# Designing a minibinder for RsbW

The target is the serine/threonine-protein kinase RsbW from Pseudonocardiaceae.

Target sequence: MTETESTGRAQPAGGEQQDVLAAENDIEVRLGASLTHLPIVRSIAANLAVRADFDIDAISDLRLAVDEACSTLITSAENGSAMQCRFTIESDELRFHGTVPSSDREPPSTASFGWKVLTTLADSATTWLEPAADISPDGAAPGDAPDGTHGRVHVEVTKRKPTLT

Starting binder sequence: SENERIMRMIIVFYAPIKDVFNPNLIEYKGKDGEKLAEARRRADRAEGIMADIFNRLAAGEKLDREAVRAVLEELLREVAQ

Structure prediction before any mutation:
């Protein structure tokens, strides 16, 4: 059985890259990776949850979950860098995806109390380290880290509307 | 479940303790650095206790809701000093 990997080393689905349009259900914000901006991100999360008809408890949960996600990102961020936050609203869920550049060699810990709080409030939460994308085109070993070359830490959080039975 | 309700109560107490640092004190940290460090140490201790109780509840230990509330209220009071 020779399964064709769907993965090859080809670029991701390339047809939409140059035509990336913010979907009407997507909101993206870029701010300094600083705790002083957390109130802004919390307000955006709450506003979007209200517009998507989440109930009051879910709005409260989502606000705090996004706050914890951003705190995790900021702790991992390169000094003076920016955090990119993307909110996606679908019919029965709201998804937050945040990312920062980071010199960390491992993803953030998921054993911390803050992460456990996050997973208690959200329906799903994941975090990962994306390695630097353009390491060693000239044949040098990965791990040479000139200024400006670093990976990215990501956090993704999803909150769903309750299902009525 | 009762454990889940108590765990959510802990989260309610945790939120203000997480934000104990006043952003305005960052601008004056040279003047109040020892006070900020002491406040952060009290907050760290409180978070550790909250985490311990939270983990015990998540593992299924049965704890009295009002006893946990009393501990949380004391922790919040100590952090606010």
């Amino acid at each position: 059985m020779t399964e064709t990997e769907s993965t090859g080393r080809a670029q991701p689905a390339g047809g939409e890259q140059q035509d990336v349009l913010a979907a009407e259900n997507d909101i993206e914000v870029r701010l300094g990776a600083s705790l002083t901006h957390l109130p802004i991100v919390r307000s955006i999360a709450a506003n979007l949850a209200v517009r998507a008809d989440f109930d009051i408890d879910a709005i409260s949960d989502l606000r705090l979950a996004v706050d914890e996600a951003c705190s995790t990102l900021i702790t991992s961020a390169e000094n003076g860098s920016a955090m990119q936050c993307r909110f996606t609203i679908e019919s029965d869920e709201l998804r937050f995806h945040g990312t920062v550049p980071s010199s960390d060699r491992e993803p953030p810990s998921t054993a911390s109390f803050g992460w456990k709080v996050l997973t208690t409030l959200a329906d799903s939460a994941t975090t990962w380290l994306e390695p630097a994308a353009d390491i060693s085109p000239d044949g040098a070993a990965p791990g040479d880290a000139p200024d400006g070359t670093h990976g990215r830490v990501h956090v993704e959080v999803t909150k769903r509307k309750p299902t009525l039975t | 479940s009762e454990n889940e309700r108590i765990m959510r109560m802990i989260i309610v107490f945790y939120a203000p303790i997480k934000d104990v640092f006043n952003p305005n004190l960052i601008e004056y940290k040279g003047k109040d650095g020892e006070k900020l460090a002491e406040a952060r140490r009290r907050a760290d201790r409180a978070e550790g206790i909250m985490a311990d109780i939270f983990n015990r509840l998540a593992a299924g230990e049965k704890l009295d809701r009002e006893a946990v509330r009393a501990v949380l209220e004391e922790l919040l009071r100590e952090v606010a000093q």

All structures and binding outcomes here are computational predictions, and none has been measured.

## Where the binder's helices meet the target

Trial 1. Binder I11, on helix 1, rests against target V117, T120 and L121. Is the replacement I11M favourable for binding?

Result: No, it is predicted to be strongly unfavourable. The complex cannot be modelled reliably. Methionine is hydrophobic too, but this patch may need isoleucine's compact, branched shape. The starting design remains the template, the best design so far, on which each trial builds.

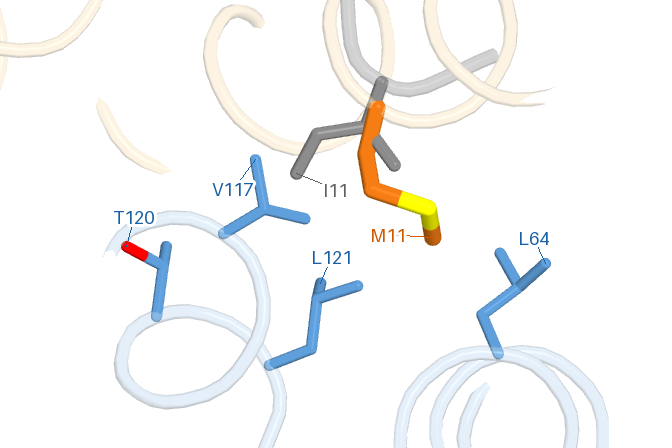
I11M beside target L64, V117, T120 and L121, with the old side chain gray, the new one orange and target residues blue. Throughout, dashed lines are the polar contacts of just the one model drawn; the discussion ignores those that don't recur across predictions.

Trial 2. Binder R8, on helix 1, forms a salt bridge with target D61 and lies near target K159. Binder M50, on helix 2, touches target F113. Is R8K/M50Q enhancing, neutral or detrimental?

Result: Strongly detrimental to predicted affinity. No dependable binding arrangement emerges. Lysine may reach the aspartate less well, and glutamine may suit an aromatic neighbour poorly, but this trial cannot separate the two.

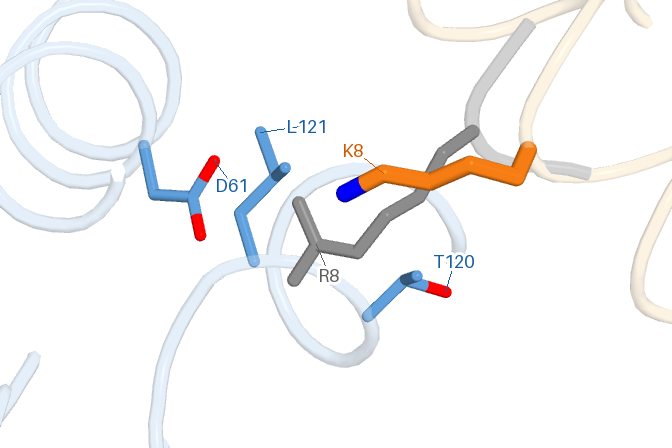
R8K with target D61, T120 and L121.

Trial 3. Is M50Q alone, at that same contact with target F113, likely to strengthen binding?

Result: No, it is predicted to weaken it. Q50 still touches F113, now joined by binder E47, while binder K18 loses its packing against target E68. A polar amide probably covers the ring less favourably than methionine does. The loss is smaller than in trial 2, suggesting that R8K contributed there.

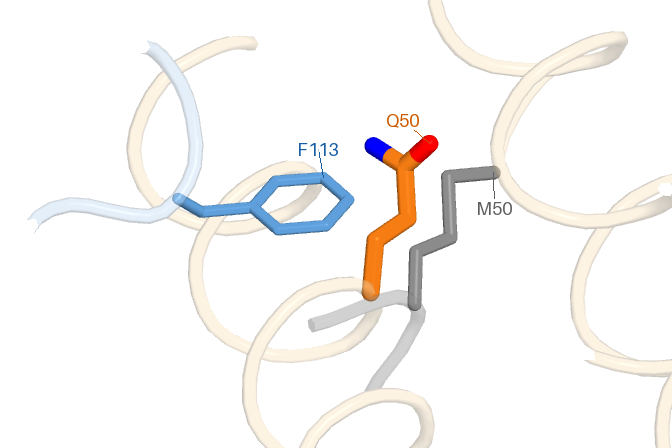
M50Q with target F113.

## Around target L64

Trial 4. Binder A15, on helix 1, only grazes target L64. How does A15F affect affinity?

Result: Predicted affinity increases greatly. F15 lies against target L64, D67, E68, V117 and L121. Binder I10 also gains contact with target F113, although binder K18 stops packing against E68. The phenyl ring appears to fill a space that alanine leaves empty, burying hydrophobic surface. This design becomes the template.

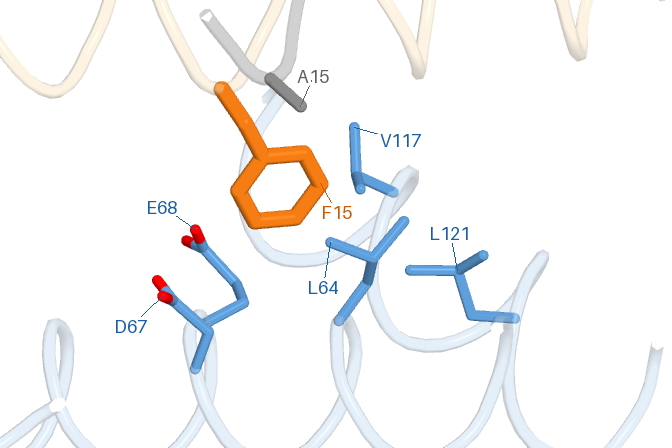
A15F with target L64, D67, E68, V117 and L121.

Trial 5. Would F15Y, adding a hydroxyl to the ring in that pocket, be a favourable change?

Result: No, the prediction is markedly unfavourable. Y15 hydrogen-bonds to target R42 and packs against R42, L64 and D67, but leaves E68, V117 and L121. Binder I10 also loses target F113. Accommodating the hydroxyl seems to cost more in packing than the hydrogen bond repays. F15 stays.

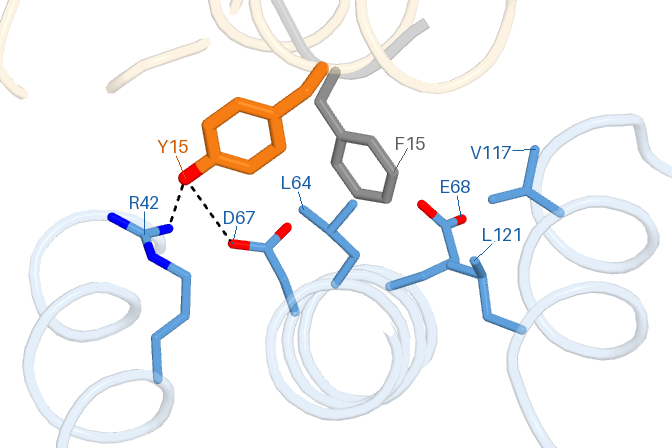
F15Y with target R42, L64, D67, E68, V117 and L121.

## Outside the contact surface

Trial 6. Binder A43 and D44, on helix 2, make no consistent contact with the target. Would you class A43W/D44R as enhancing, neutral or detrimental?

Result: Neutral, with predicted affinity about the same. Neither new side chain engages the target, which probably explains why added bulk and reversed charge matter so little. Binder L25 picks up a contact with target I74, but the template is unchanged.

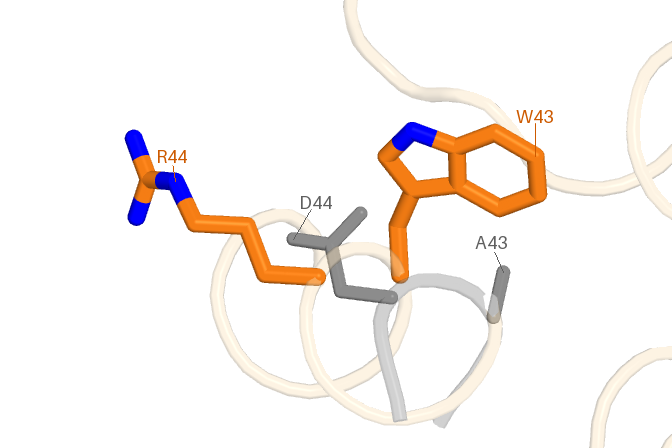
A43W/D44R, with no target residue near enough to be drawn.

Trial 7. Binder P23 and E27, on helix 1, also lack lasting target contacts. Is P23A/E27R likely to strengthen binding?

Result: Yes, predicted binding is much stronger. Neither new residue touches the target steadily, yet binder D19 gains a salt bridge with target R42, and binder I26 meets target L35. Removing proline may let the helix settle closer, while arginine may improve the charge balance. Neither replacement is tested alone, so the credit cannot be divided. Both join F15 in the template.

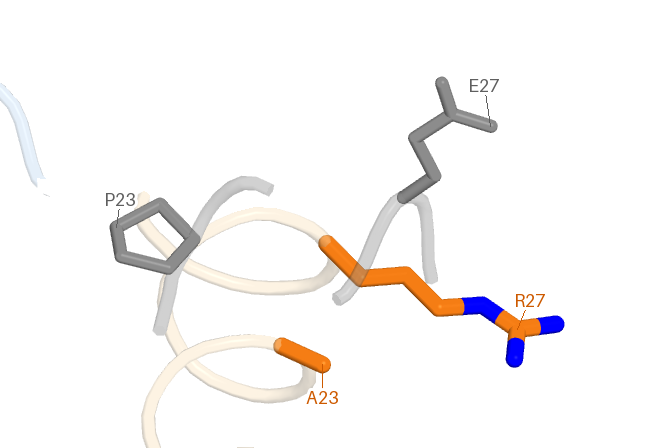
P23A/E27R, with the old binder laid onto the new pose and no target residue near enough to be drawn.

## The binding face of helix 1 and its neighbours

Trial 8. Binder F15 spans target L64, D67, E68, V117 and L121. What does F15W do to affinity?

Result: Predicted affinity decreases sharply. W15 retains only L64 and D67, and binder D19 loses its salt bridge with target R42 as well as its proximity to the like-charged D67. The double ring is probably too large to sit as phenylalanine does.

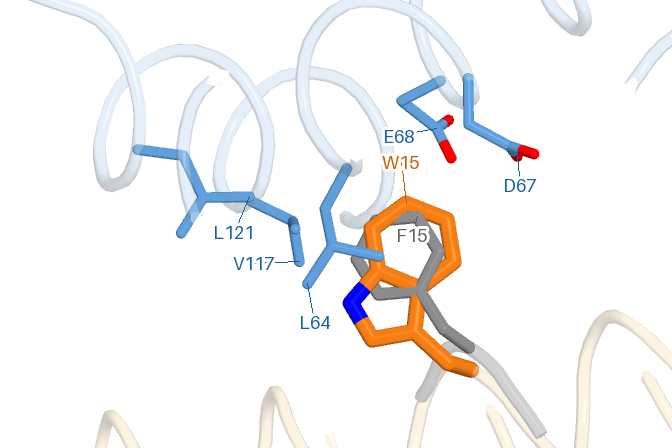
F15W with target L64, D67, E68, V117 and L121.

Trial 9. Binder Y14 hydrogen-bonds to target E68 and lies against E68, F113 and V117. Is Y14H a favourable change?

Result: No, it is computed to be very unfavourable. H14 keeps the hydrogen bond and the same neighbours, so the contacts do not explain the loss. Its smaller, more polar ring may bury less hydrophobic surface.

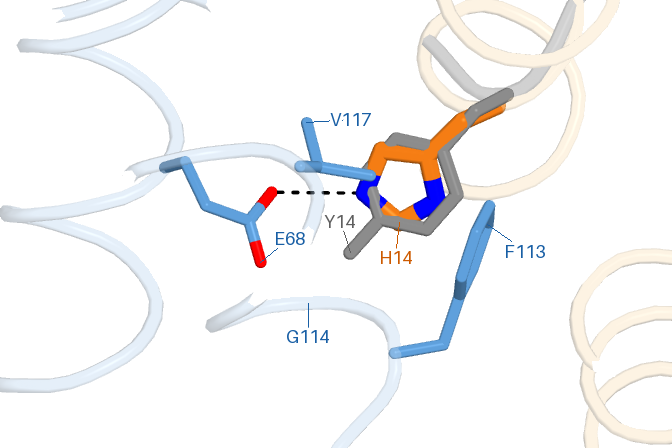
Y14H with target E68, F113, G114 and V117.

Trial 10. F15L puts an aliphatic side chain where the binder's ring reaches from target L64 to V117 and L121. Is it enhancing, neutral or detrimental?

Result: Highly detrimental in the prediction. L15 contacts only L64, and a new contact between binder Y14 and target G114 does not compensate. Leucine apparently lacks the reach and flat surface this pocket needs.

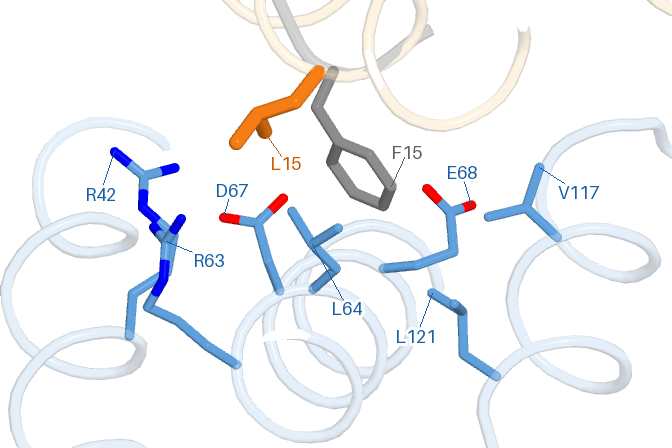
F15L with target R42, R63, L64, D67, E68, V117 and L121.

Trial 11. Binder F15's neighbours include the acidic target residues D67 and E68. Is F15R likely to strengthen binding?

Result: No, it is expected to weaken it substantially. R15 forms no salt bridge with either, packs only against target L64 and sits near the positive target R42. Lost packing and charge repulsion probably both contribute.

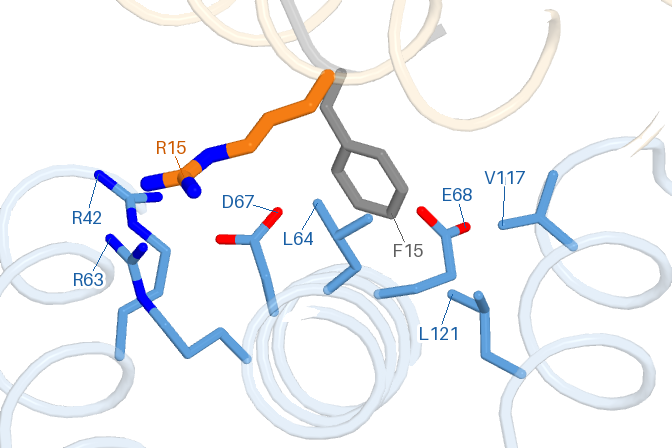
F15R with target R42, R63, L64, D67, E68, V117 and L121.

Trial 12. Binder K18 forms salt bridges with target D67 and E68 and a hydrogen bond with S71, while binder L25 touches target L35. How does K18E/L25G affect affinity?

Result: Predicted affinity falls steeply. The modelled placement of the binder becomes uncertain. Glutamate would face two like charges, while glycine removes a hydrophobic side chain and can loosen a helix. Either or both could be responsible.

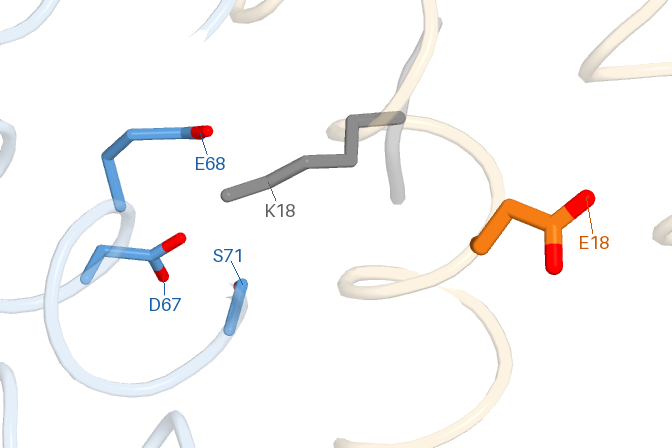
K18E with target D67, E68 and S71, the variant laid onto the earlier design's pose.

Trial 13. Binder F15 occupies the pocket by target L64, and binder E47, on helix 2, rests on target F113. Is F15T/E47L favourable?

Result: No, it is predicted to be strongly unfavourable. T15 only brushes L64 and L47 scarcely reaches F113, though binder N55 adds packing against target K116. The vacated pocket is a plausible cause, but the effect of E47L is not isolated.

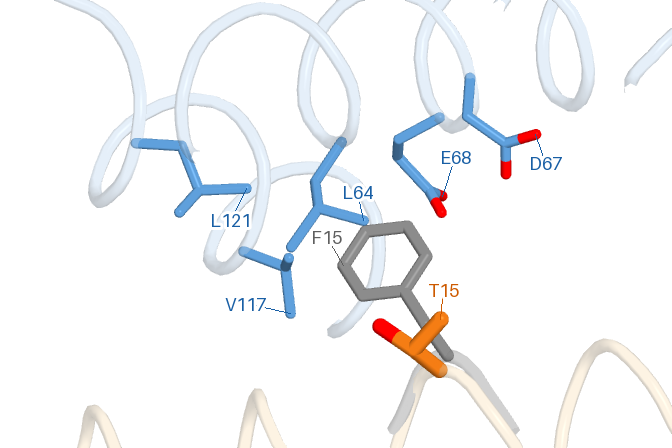
F15T with target L64, D67, E68, V117 and L121.

Trial 14. Binder I11 sits against target V117, T120 and L121. Is I11F enhancing, neutral or detrimental?

Result: Severely detrimental to predicted affinity. F11 touches the same residues, but binder I26 loses target L35. The bulkier ring may shift the helix. Together with I11M, this suggests that the site selects for shape as well as hydrophobicity.

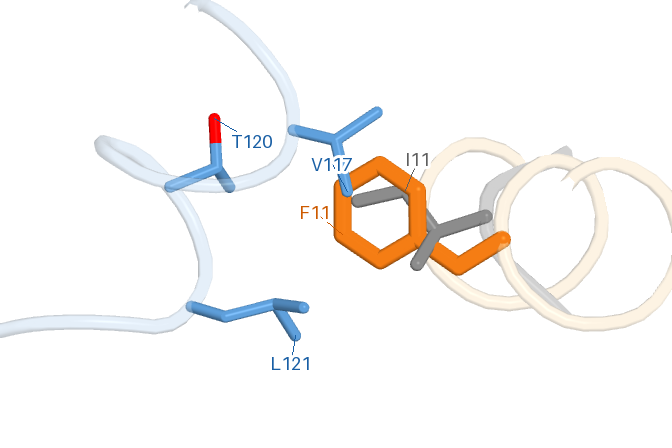
I11F with target V117, T120 and L121.

Trial 15. Binder F15 fills the pocket by target L64, and binder M50 touches target F113. Is F15A/M50Q likely to strengthen binding?

Result: No, predicted binding is far weaker. A15 hardly meets L64, Q50 still touches F113, and binder D19 loses its salt bridge with target R42. Both replacements probably contribute, given their separate comparisons in trials 3 and 4.

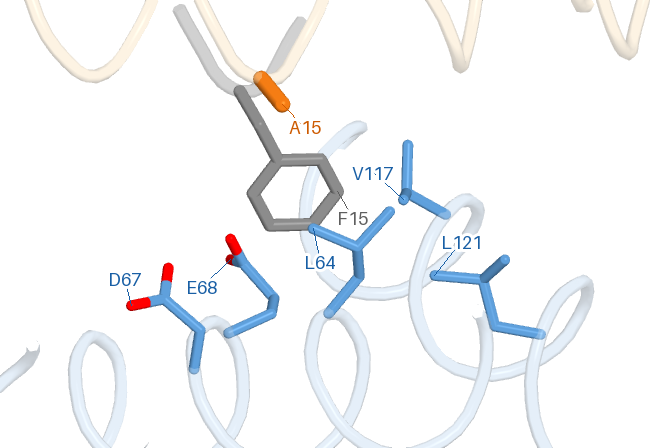
F15A with target L64, D67, E68, V117 and L121.

## What the target wants

The best design is the template from trial 7, carrying A15F/P23A/E27R. Its interface is modelled with confidence, and it is predicted to bind far better than the starting design.

Final binder sequence: SENERIMRMIIVFYFPIKDVFNANLIRYKGKDGEKLAEARRRADRAEGIMADIFNRLAAGEKLDREAVRAVLEELLREVAQ

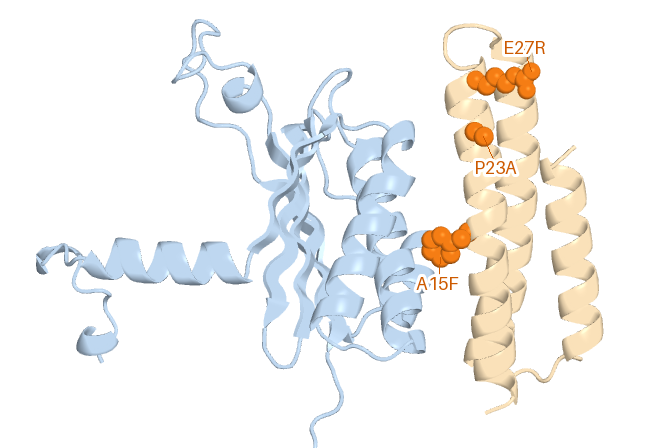
The final complex, with the target pale blue, the binder pale orange and side chains that differ from the start as orange spheres.

The predictions favour a closely fitted hydrophobic centre on binder helix 1: branched isoleucine at 11, tyrosine at 14 and phenylalanine at 15, together covering target L64, F113, V117, T120 and L121. On helix 2, they prefer methionine to glutamine at 50, against target F113.

Around this centre, the modelled interface pairs binder R8 with target D61, binder K18 with target D67 and E68, and binder D19 with target R42. Binder N22, L25 and I26 lie against target L35. These contacts look worth keeping, though none is tested individually. The A23/R27 pair is also favoured, apparently acting indirectly.

The predictions argue against methionine or phenylalanine at binder position 11, histidine at 14, and smaller, larger or more polar substitutes for F15. They also disfavour K18E/L25G, while added bulk and reversed charge at binder positions 43 and 44 offer no clear gain.